Q: What chemical problem does this site on the halobacterial UPF0146 protein Nmag_1553 pose?

A: It mixes acidic side chains with arginines and small hydrophobic patches, spread over loops and a helical stretch. A binder has to pair charges of both signs while fitting the nonpolar surface between them.

Q: Here is the target: MGHIRRNRTTLTEILAAYDRLVEVGIGRRTDVAAALAERGCTVTATDIYDRDVPAGVRFVCDDIVDPNPSIYADADAIYARNLPPELHRPARDVARESGADLLFTTLGGDQPAIPVERRTIETGTVYVSQRS

And here is the starting binder, a nanobody: QVQLVESGGALVQPGGSLRLSCAASGFTIRGYIMRWYRQAPGKEREWVAGIVVRRGVTSYEDSVEGRFTISRDDARNTVYLQMNSLKPEDTAVYYCAAVSVRDWGTENFYWGQGTQVTVSS

Predicted complex (target, then binder):
Amino acid sequence: MGHIRRNRTTLTEILAAYDRLVEVGIGRRTDVAAALAERGCTVTATDIYDRDVPAGVRFVCDDIVDPNPSIYADADAIYARNLPPELHRPARDVARESGADLLFTTLGGDQPAIPVERRTIETGTVYVSQRS
Amino acid sequence: QVQLVESGGALVQPGGSLRLSCAASGFTIRGYIMRWYRQAPGKEREWVAGIVVRRGVTSYEDSVEGRFTISRDDARNTVYLQMNSLKPEDTAVYYCAAVSVRDWGTENFYWGQGTQVTVSS
């Protein structure tokens, strides 16, 4: 009958469907942003601390709980890796105001603090809050 | 030495209230996201509530929103969880955790040792 298919989809592959993306809280983990930029996406990375970012990625210092809306105004997607639950609602609010989808992963044991759709990827679950 | 010490866990009747405390030492909570987790017997640890201390932004798991309130006292370097309208399914060991705002990886969590909350008629 039906088989459980092994899911080989990566976070990068899901995000590469968008043209203009903003990563919130990039930290020191730059591999996804770099891969998106190499695929021709327009990628802006944000963090509350200054960060080194790969070639082809724009960096802007910003705090998602007190954001500068101009950073997000033209984004098709806002995404974050290991997004703390405390930031789920602030990030959703920014995405909604910008007309963007919000996509994020969490650490194990963390539950989404907002309504989401779930998409299985090779490394776990991507949570999606779609633009209205 | 970084340490988080929870207190306030008790046996209460359904509908009752408790206030948990988490006293932090070895760091200032303002630079952190402070959280409460809980773990019932035979279940995985689950996030309950958190606060971005520098901005006071709070968030709650759906089943506790409206019943639980996370707060902090910067002067005492302490966070609290006010738990109202307690239900038997709230029975768990409650853990305080701290996550640095600089890095969200699991290696940057500090954990308390937990305090038992039992809600039983």

How are its variants judged?

A: The interfaces are computer models, and the binding effects are predicted from them rather than measured. Each variant is made from the running best and compared with it. Numbering is sequential along each chain, without an antibody scheme.

Q: What impact does R55T have on binding strength?

A: Predicted binding strength decreases. In the binder's CDR2, Arg55 lies against the target's Val65 and forms a salt bridge with Asp66. Threonine has neither the reach nor the charge, which may be why the variant cannot be placed reliably. The starting design stays.

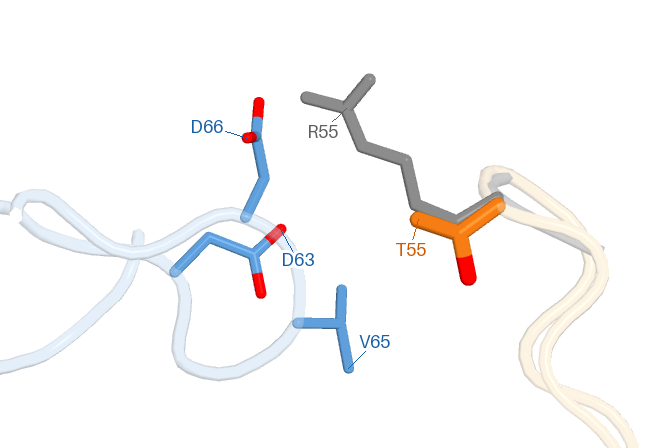
R55T near Asp63, Val65 and Asp66, with the old side chain gray, the new one orange and target residues blue. Each close-up shows one of several predicted models, with close polar atoms joined by dashes; the description keeps to bonds found in a majority of the models.

Q: Does R54Y reduce binding to the target?

A: No, it greatly increases predicted binding. The binder's Arg54 has a salt bridge with the target's Asp63. Tyrosine hydrogen-bonds to that aspartate and also rests against the target's Ile48, so it probably suits this partly polar, partly greasy spot better. Binder residues Tyr37, Trp47 and Ser59 gain contacts too. R54Y is carried forward.

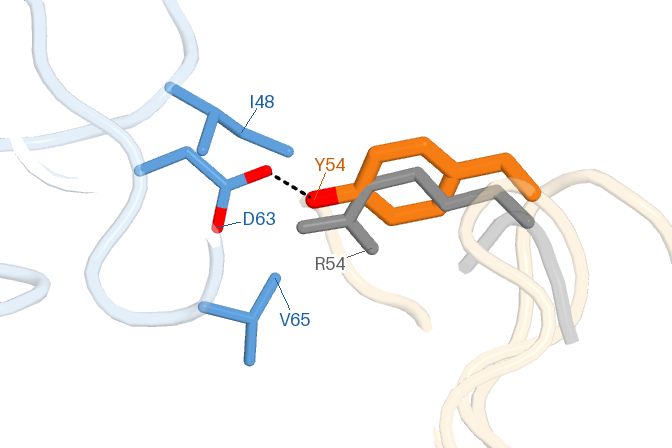
R54Y beside the target's Ile48, Asp63 and Val65.

Q: What is the expected affinity change for I33H, S59D, E107D and F109L together?

A: A large decrease. The binder's Asp59 gains a salt bridge to the target's Arg89 but loses serine's hydrogen bond to the Glu86 backbone. His33 gives up the binder isoleucine's contact with that glutamate, and the binder's Trp47 and Tyr54 lose hydrogen bonds. Its positions 107 and 109 have little contact to lose. One new charge pair apparently cannot repay the losses.

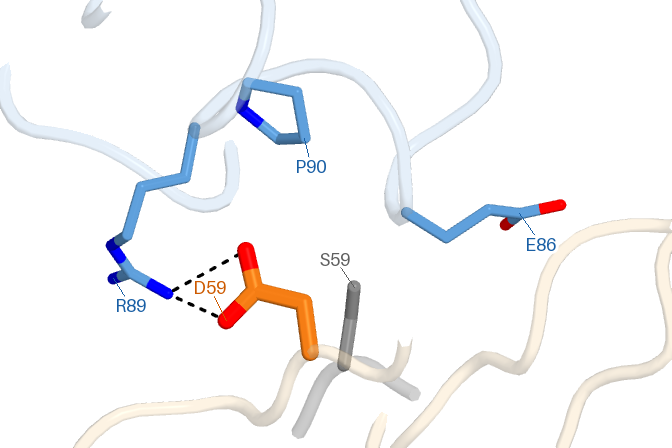
S59D with the target's Glu86, Arg89 and Pro90.

Q: How do V52A, S59R, G105F and F109Y affect binding strength?

A: It is predicted to fall sharply, and no dependable binding mode emerges. The binder's Val52, Gly105 and Phe109 only graze the target beforehand, while Ser59 bonds to the target's Glu86 backbone. Arginine at 59 or phenylalanine at 105 could crowd the interface, but neither is isolated here.

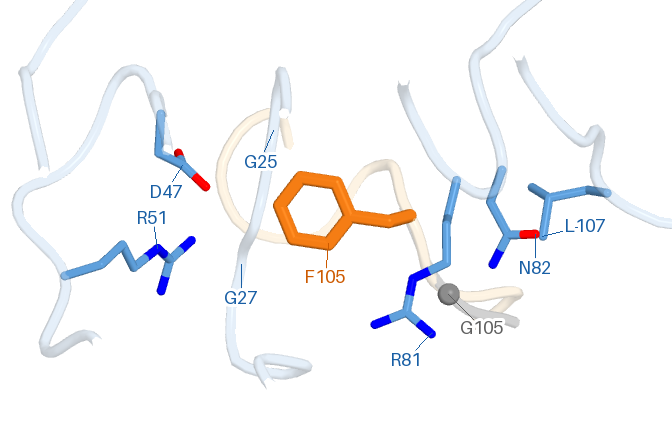
G105F among target residues including Arg81, Asn82 and Leu107.

Q: Does combining R35N, R55E, S59G and V101A weaken binding?

A: Yes, severely in the prediction, with no trustworthy pose. The binder's Arg35, in CDR1, pairs with the target's Glu86 and Asp110, and its Arg55 with the target's Asp63 and Asp66. Removing both positive charges and facing the aspartates with glutamate is a likely cause. The other mutations trim side chains that touch the target's Glu86 and Ile48.

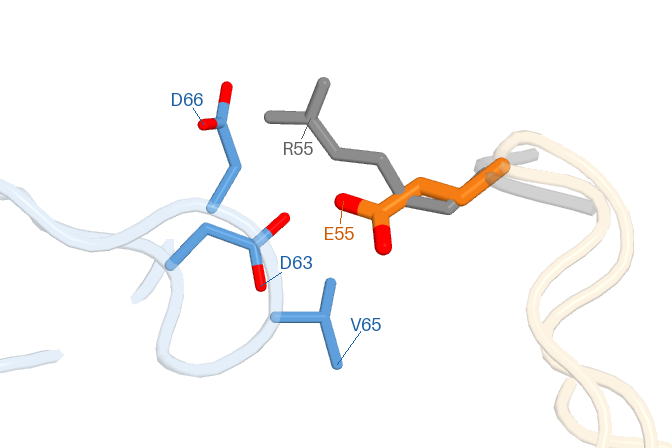
R55E laid onto the earlier pose, by the target's Asp63, Val65 and Asp66.

Q: What affinity change is expected from I33N, R35K, R102K and W104V?

A: A large drop, leaving the binder's placement uncertain. Its Ile33 covers the target's Pro84 and Glu86, and its Trp104 spreads over a patch including the target's Leu83, Pro84 and Leu87. Both lysines preserve charge, so lost nonpolar contact is plausible, though no single mutation can be blamed.

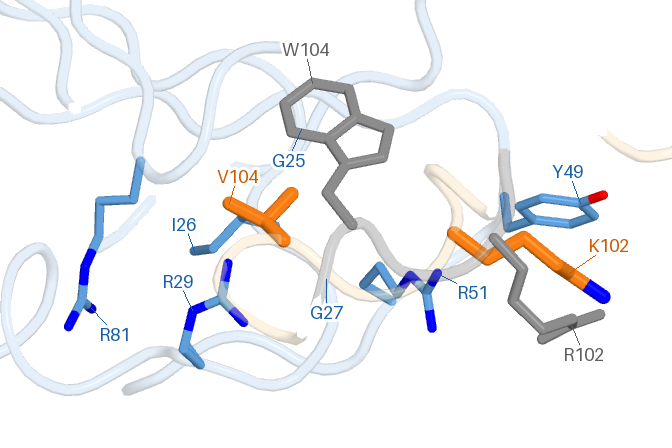
W104V and R102K laid onto the earlier pose, near the target's Gly25, Tyr49, Arg51 and Arg81.

Q: What is the impact of I33D, R55N, W104V and T106W?

A: Computed binding strength decreases greatly, and the complex has no convincing arrangement. Aspartate at 33 would sit beside the target's acidic Glu86, and asparagine at 55 cannot form arginine's salt bridges. In CDR3, bulk shifts from 104 to 106, where threonine lies against the target's Leu107. Any of these could contribute.

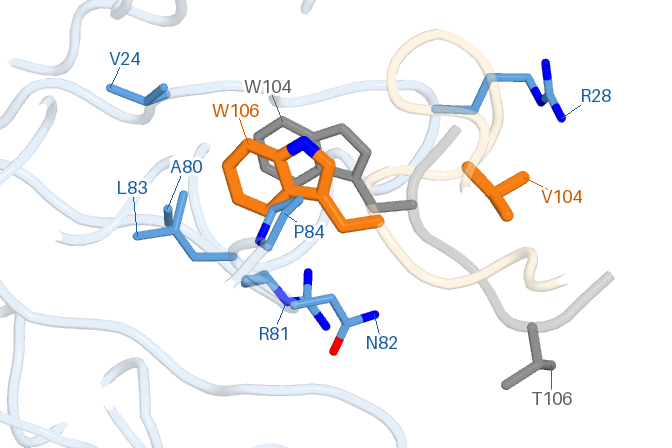
W104V and T106W laid onto the earlier pose, near the target's Arg81, Asn82, Leu83 and Pro84.

Q: Do G50K and V101Y reduce binding?

A: Yes, predicted binding is far weaker, with no reliable pose. The binder's Gly50 just brushes the target's Glu86, and its Val101 sits against the target's Ile48. Lysine near a glutamate looks attractive, but one or both larger side chains may simply lack room.

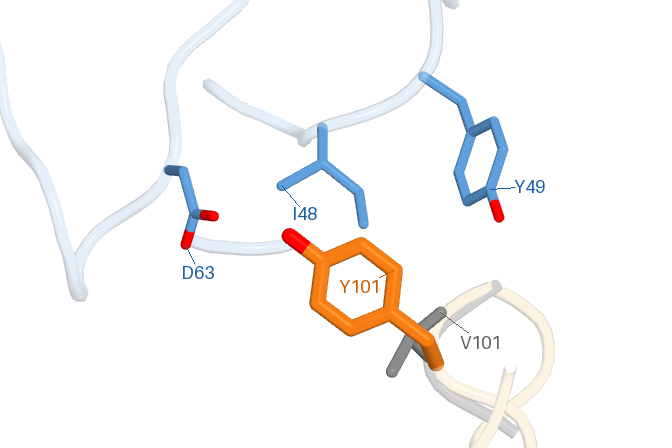
V101Y laid onto the earlier pose, with the target's Ile48, Tyr49 and Asp63.

Q: How is affinity expected to change with Y54G, R55W, R102T and F109V?

A: It decreases. Glycine at 54 loses tyrosine's contacts with the target's Ile48 and Asp63. Tryptophan at 55 still covers the target's Val65 and Asp66, but a hydrogen bond to Asp63 replaces the salt bridges. Threonine at 102 trades the target's Tyr49 for Ile48, and valine at 109 makes no lasting contact. The CDR2 losses seem the likeliest explanation.

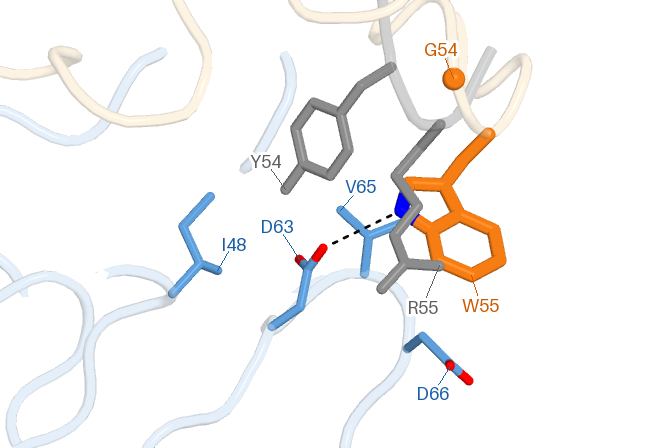
R55W and Y54G facing the target's Ile48, Asp63, Val65 and Asp66.

Q: What do R30S and W104L do to binding strength?

A: Predicted strength increases, although leucine keeps only the target's Pro84 from tryptophan's broad patch. The binder's neighboring Gly105 gains a backbone hydrogen bond to the target's Asn82, so a smaller side chain may let CDR3 settle better, despite some contacts lost elsewhere. Binder position 30 has no stable contact before or after, but its share cannot be separated. Both mutations join the running best.

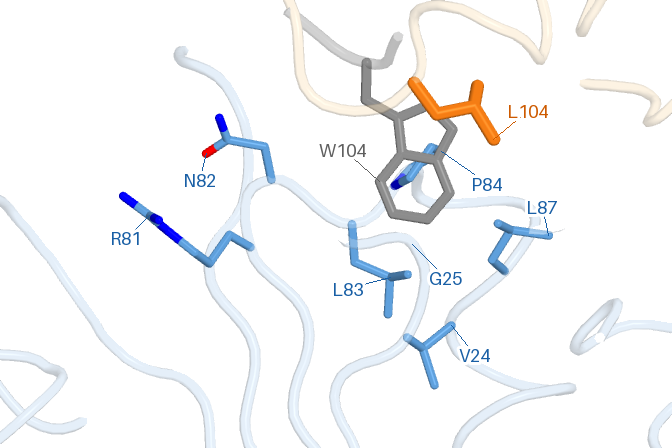
W104L with target residues including Asn82, Leu83, Pro84 and Leu87.

Q: Does G105K reduce binding?

A: Yes, the predicted loss is large. The binder's Gly105 makes backbone hydrogen bonds to the target's Arg29 and Asn82, whereas lysine loses them and merely skims Arg29 and Leu107. The binder's Trp47 also loses its hydrogen bond to the target's Glu86. Glycine probably permits a close approach or backbone shape that side chains hinder.

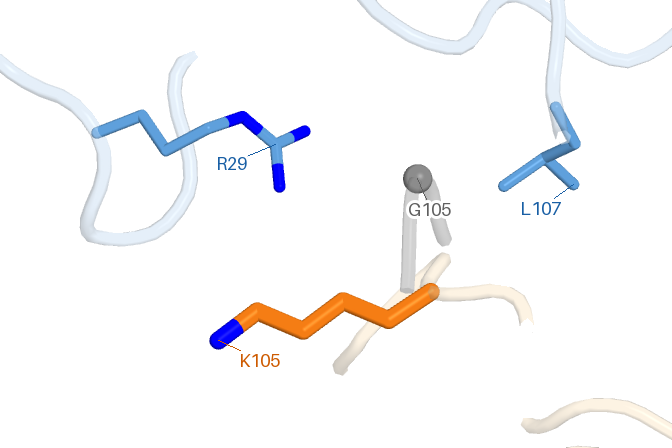
G105K near the target's Arg29 and Leu107, with the old binder laid onto the new pose.

Q: What is the expected affinity change for V52Y?

A: None to speak of. Valine lightly touches the target's Glu86 and Leu87, while tyrosine lies against Val65 and Leu87 and hydrogen-bonds to Asp63. However, the binder's Tyr54 loses its own bond to that aspartate, and its Trp47 loses one to the target's Glu86. Gains and losses seem to cancel, and Val52 stays.

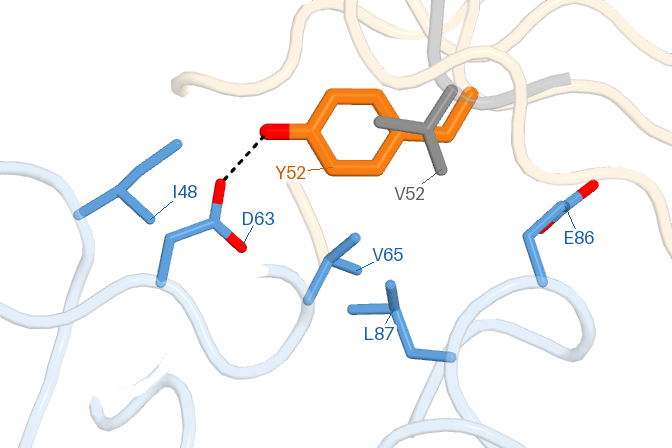
V52Y among target residues including Asp63, Val65 and Leu87.

Q: How do V52I, S59D, G105S and T106S change binding strength?

A: Modelled strength falls steeply. Isoleucine at 52 adds contact with the target's Glu86 and Leu87, aspartate at 59 pairs with the target's Arg89, and position 106 remains marginal. But serine at 105 loses glycine's backbone hydrogen bonds, as lysine does, suggesting that even a small side chain is costly there.

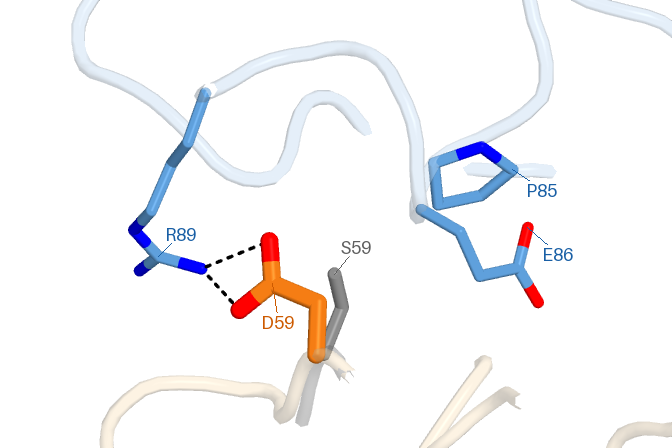
S59D beside the target's Pro85, Glu86 and Arg89.

Q: Does I33K weaken binding?

A: Yes, it is predicted to weaken it greatly, leaving no credible pose. The binder's Ile33 rests on the target's Pro84 and Glu86. Lysine could in principle pair with the glutamate, but this position appears to need compact hydrophobic contact instead.

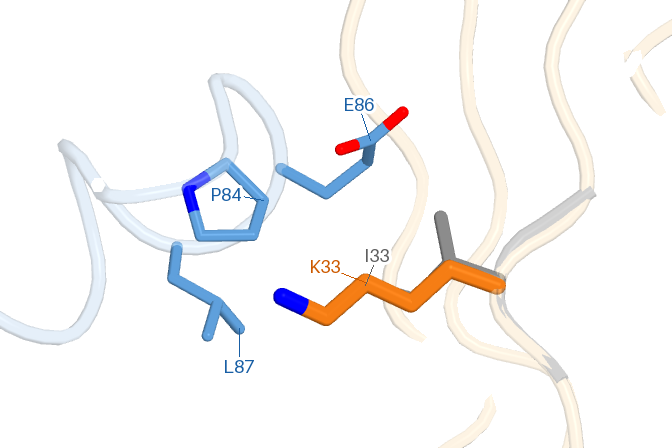
I33K laid onto the earlier pose, by the target's Pro84, Glu86 and Leu87.

Q: What should happen to affinity with R35Y, V57Y, R102H and F109Y?

A: A large decrease is expected, and the binding geometry is unresolved. Tyrosine at 35 cannot keep arginine's salt bridges to the target's Glu86 and Asp110, making it a natural suspect. The other mutations alter residues touching the target's Val65, Tyr49 and Leu107, and may also matter.

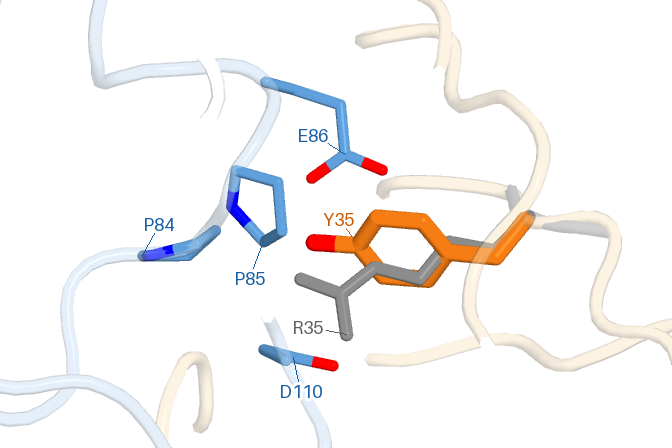
R35Y laid onto the earlier pose, with the target's Pro84, Pro85, Glu86 and Asp110.

Q: What impact do R35K, I51L, S59G and R102H have?

A: Predicted binding strength increases. Lysine at 35 keeps the salt bridge to the target's Glu86, though not to Asp110. Histidine at 102 retains contact with the target's Tyr49 and the backbone bond to Arg51, adds a hydrogen bond to Tyr49, and may ease repulsion from Arg51. Leucine at 51 changes little, glycine at 59 drops a contact, and the binder's Arg55 regains its bridge to the target's Asp63. All four are carried forward, with credit going to the set.

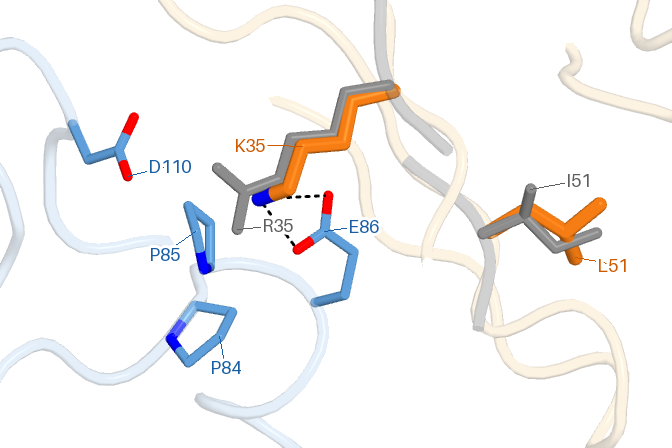
R35K and I51L near the target's Pro84, Pro85, Glu86 and Asp110.

Q: Do K35E and G105L reduce binding?

A: Yes, computed binding is much weaker, with no secure placement. Glutamate at 35 would face the target's Glu86 with a like charge, and leucine replaces the glycine that bonds to the target's Arg29 and Asn82. Either could be enough.

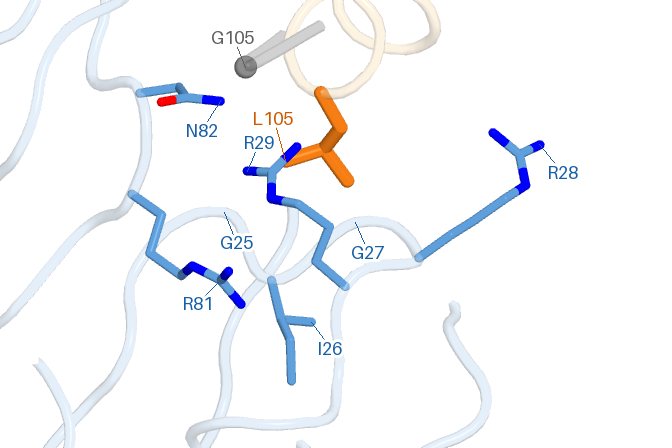
G105L laid onto the earlier pose, among target residues including Arg29, Arg81 and Asn82.

Q: Which design is best overall?

A: The one carrying R30S, R35K, I51L, R54Y, S59G, R102H and W104L. It is predicted to bind far better than the start, with a confidently modelled interface.

Its sequence is: QVQLVESGGALVQPGGSLRLSCAASGFTISGYIMKWYRQAPGKEREWVAGLVVYRGVTGYEDSVEGRFTISRDDARNTVYLQMNSLKPEDTAVYYCAAVSVHDLGTENFYWGQGTQVTVSS

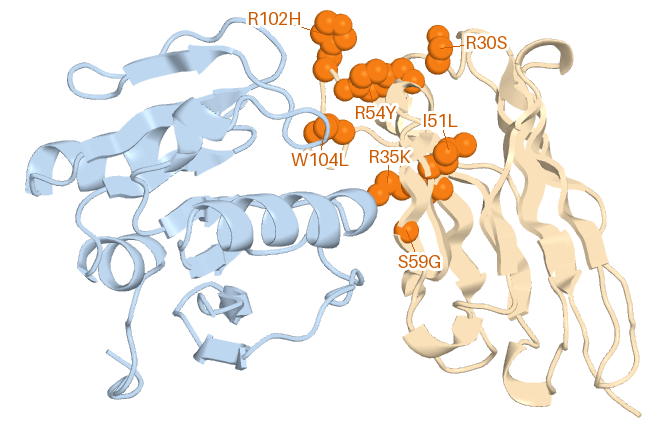
The final complex, with the target pale blue, the binder pale orange and side chains that differ from the start as orange spheres.

Q: What does this target want from a binder?

A: The predictions favor positive charges facing its acids: lysine or arginine at binder position 35 for the target's Glu86, and arginine at 55 for its Asp63 and Asp66. They favor isoleucine at 33 against the target's Pro84, tyrosine at 54 by its Asp63, and glycine at 105 for backbone bonds to its Arg29 and Asn82.

Leucine at 104 on the target's Pro84 and histidine at 102 on its Tyr49 also fit, though each arrives with other mutations. The binder's framework adds Tyr37, Trp47 and Glu65, which meet the target's Asp110, Glu86 and Arg89 respectively.

The predictions argue against removing the positive charge at binder positions 35 or 55, putting polar or charged residues at 33, or adding a side chain at 105. They also suggest that a new contact is worth little if it displaces existing hydrogen bonds.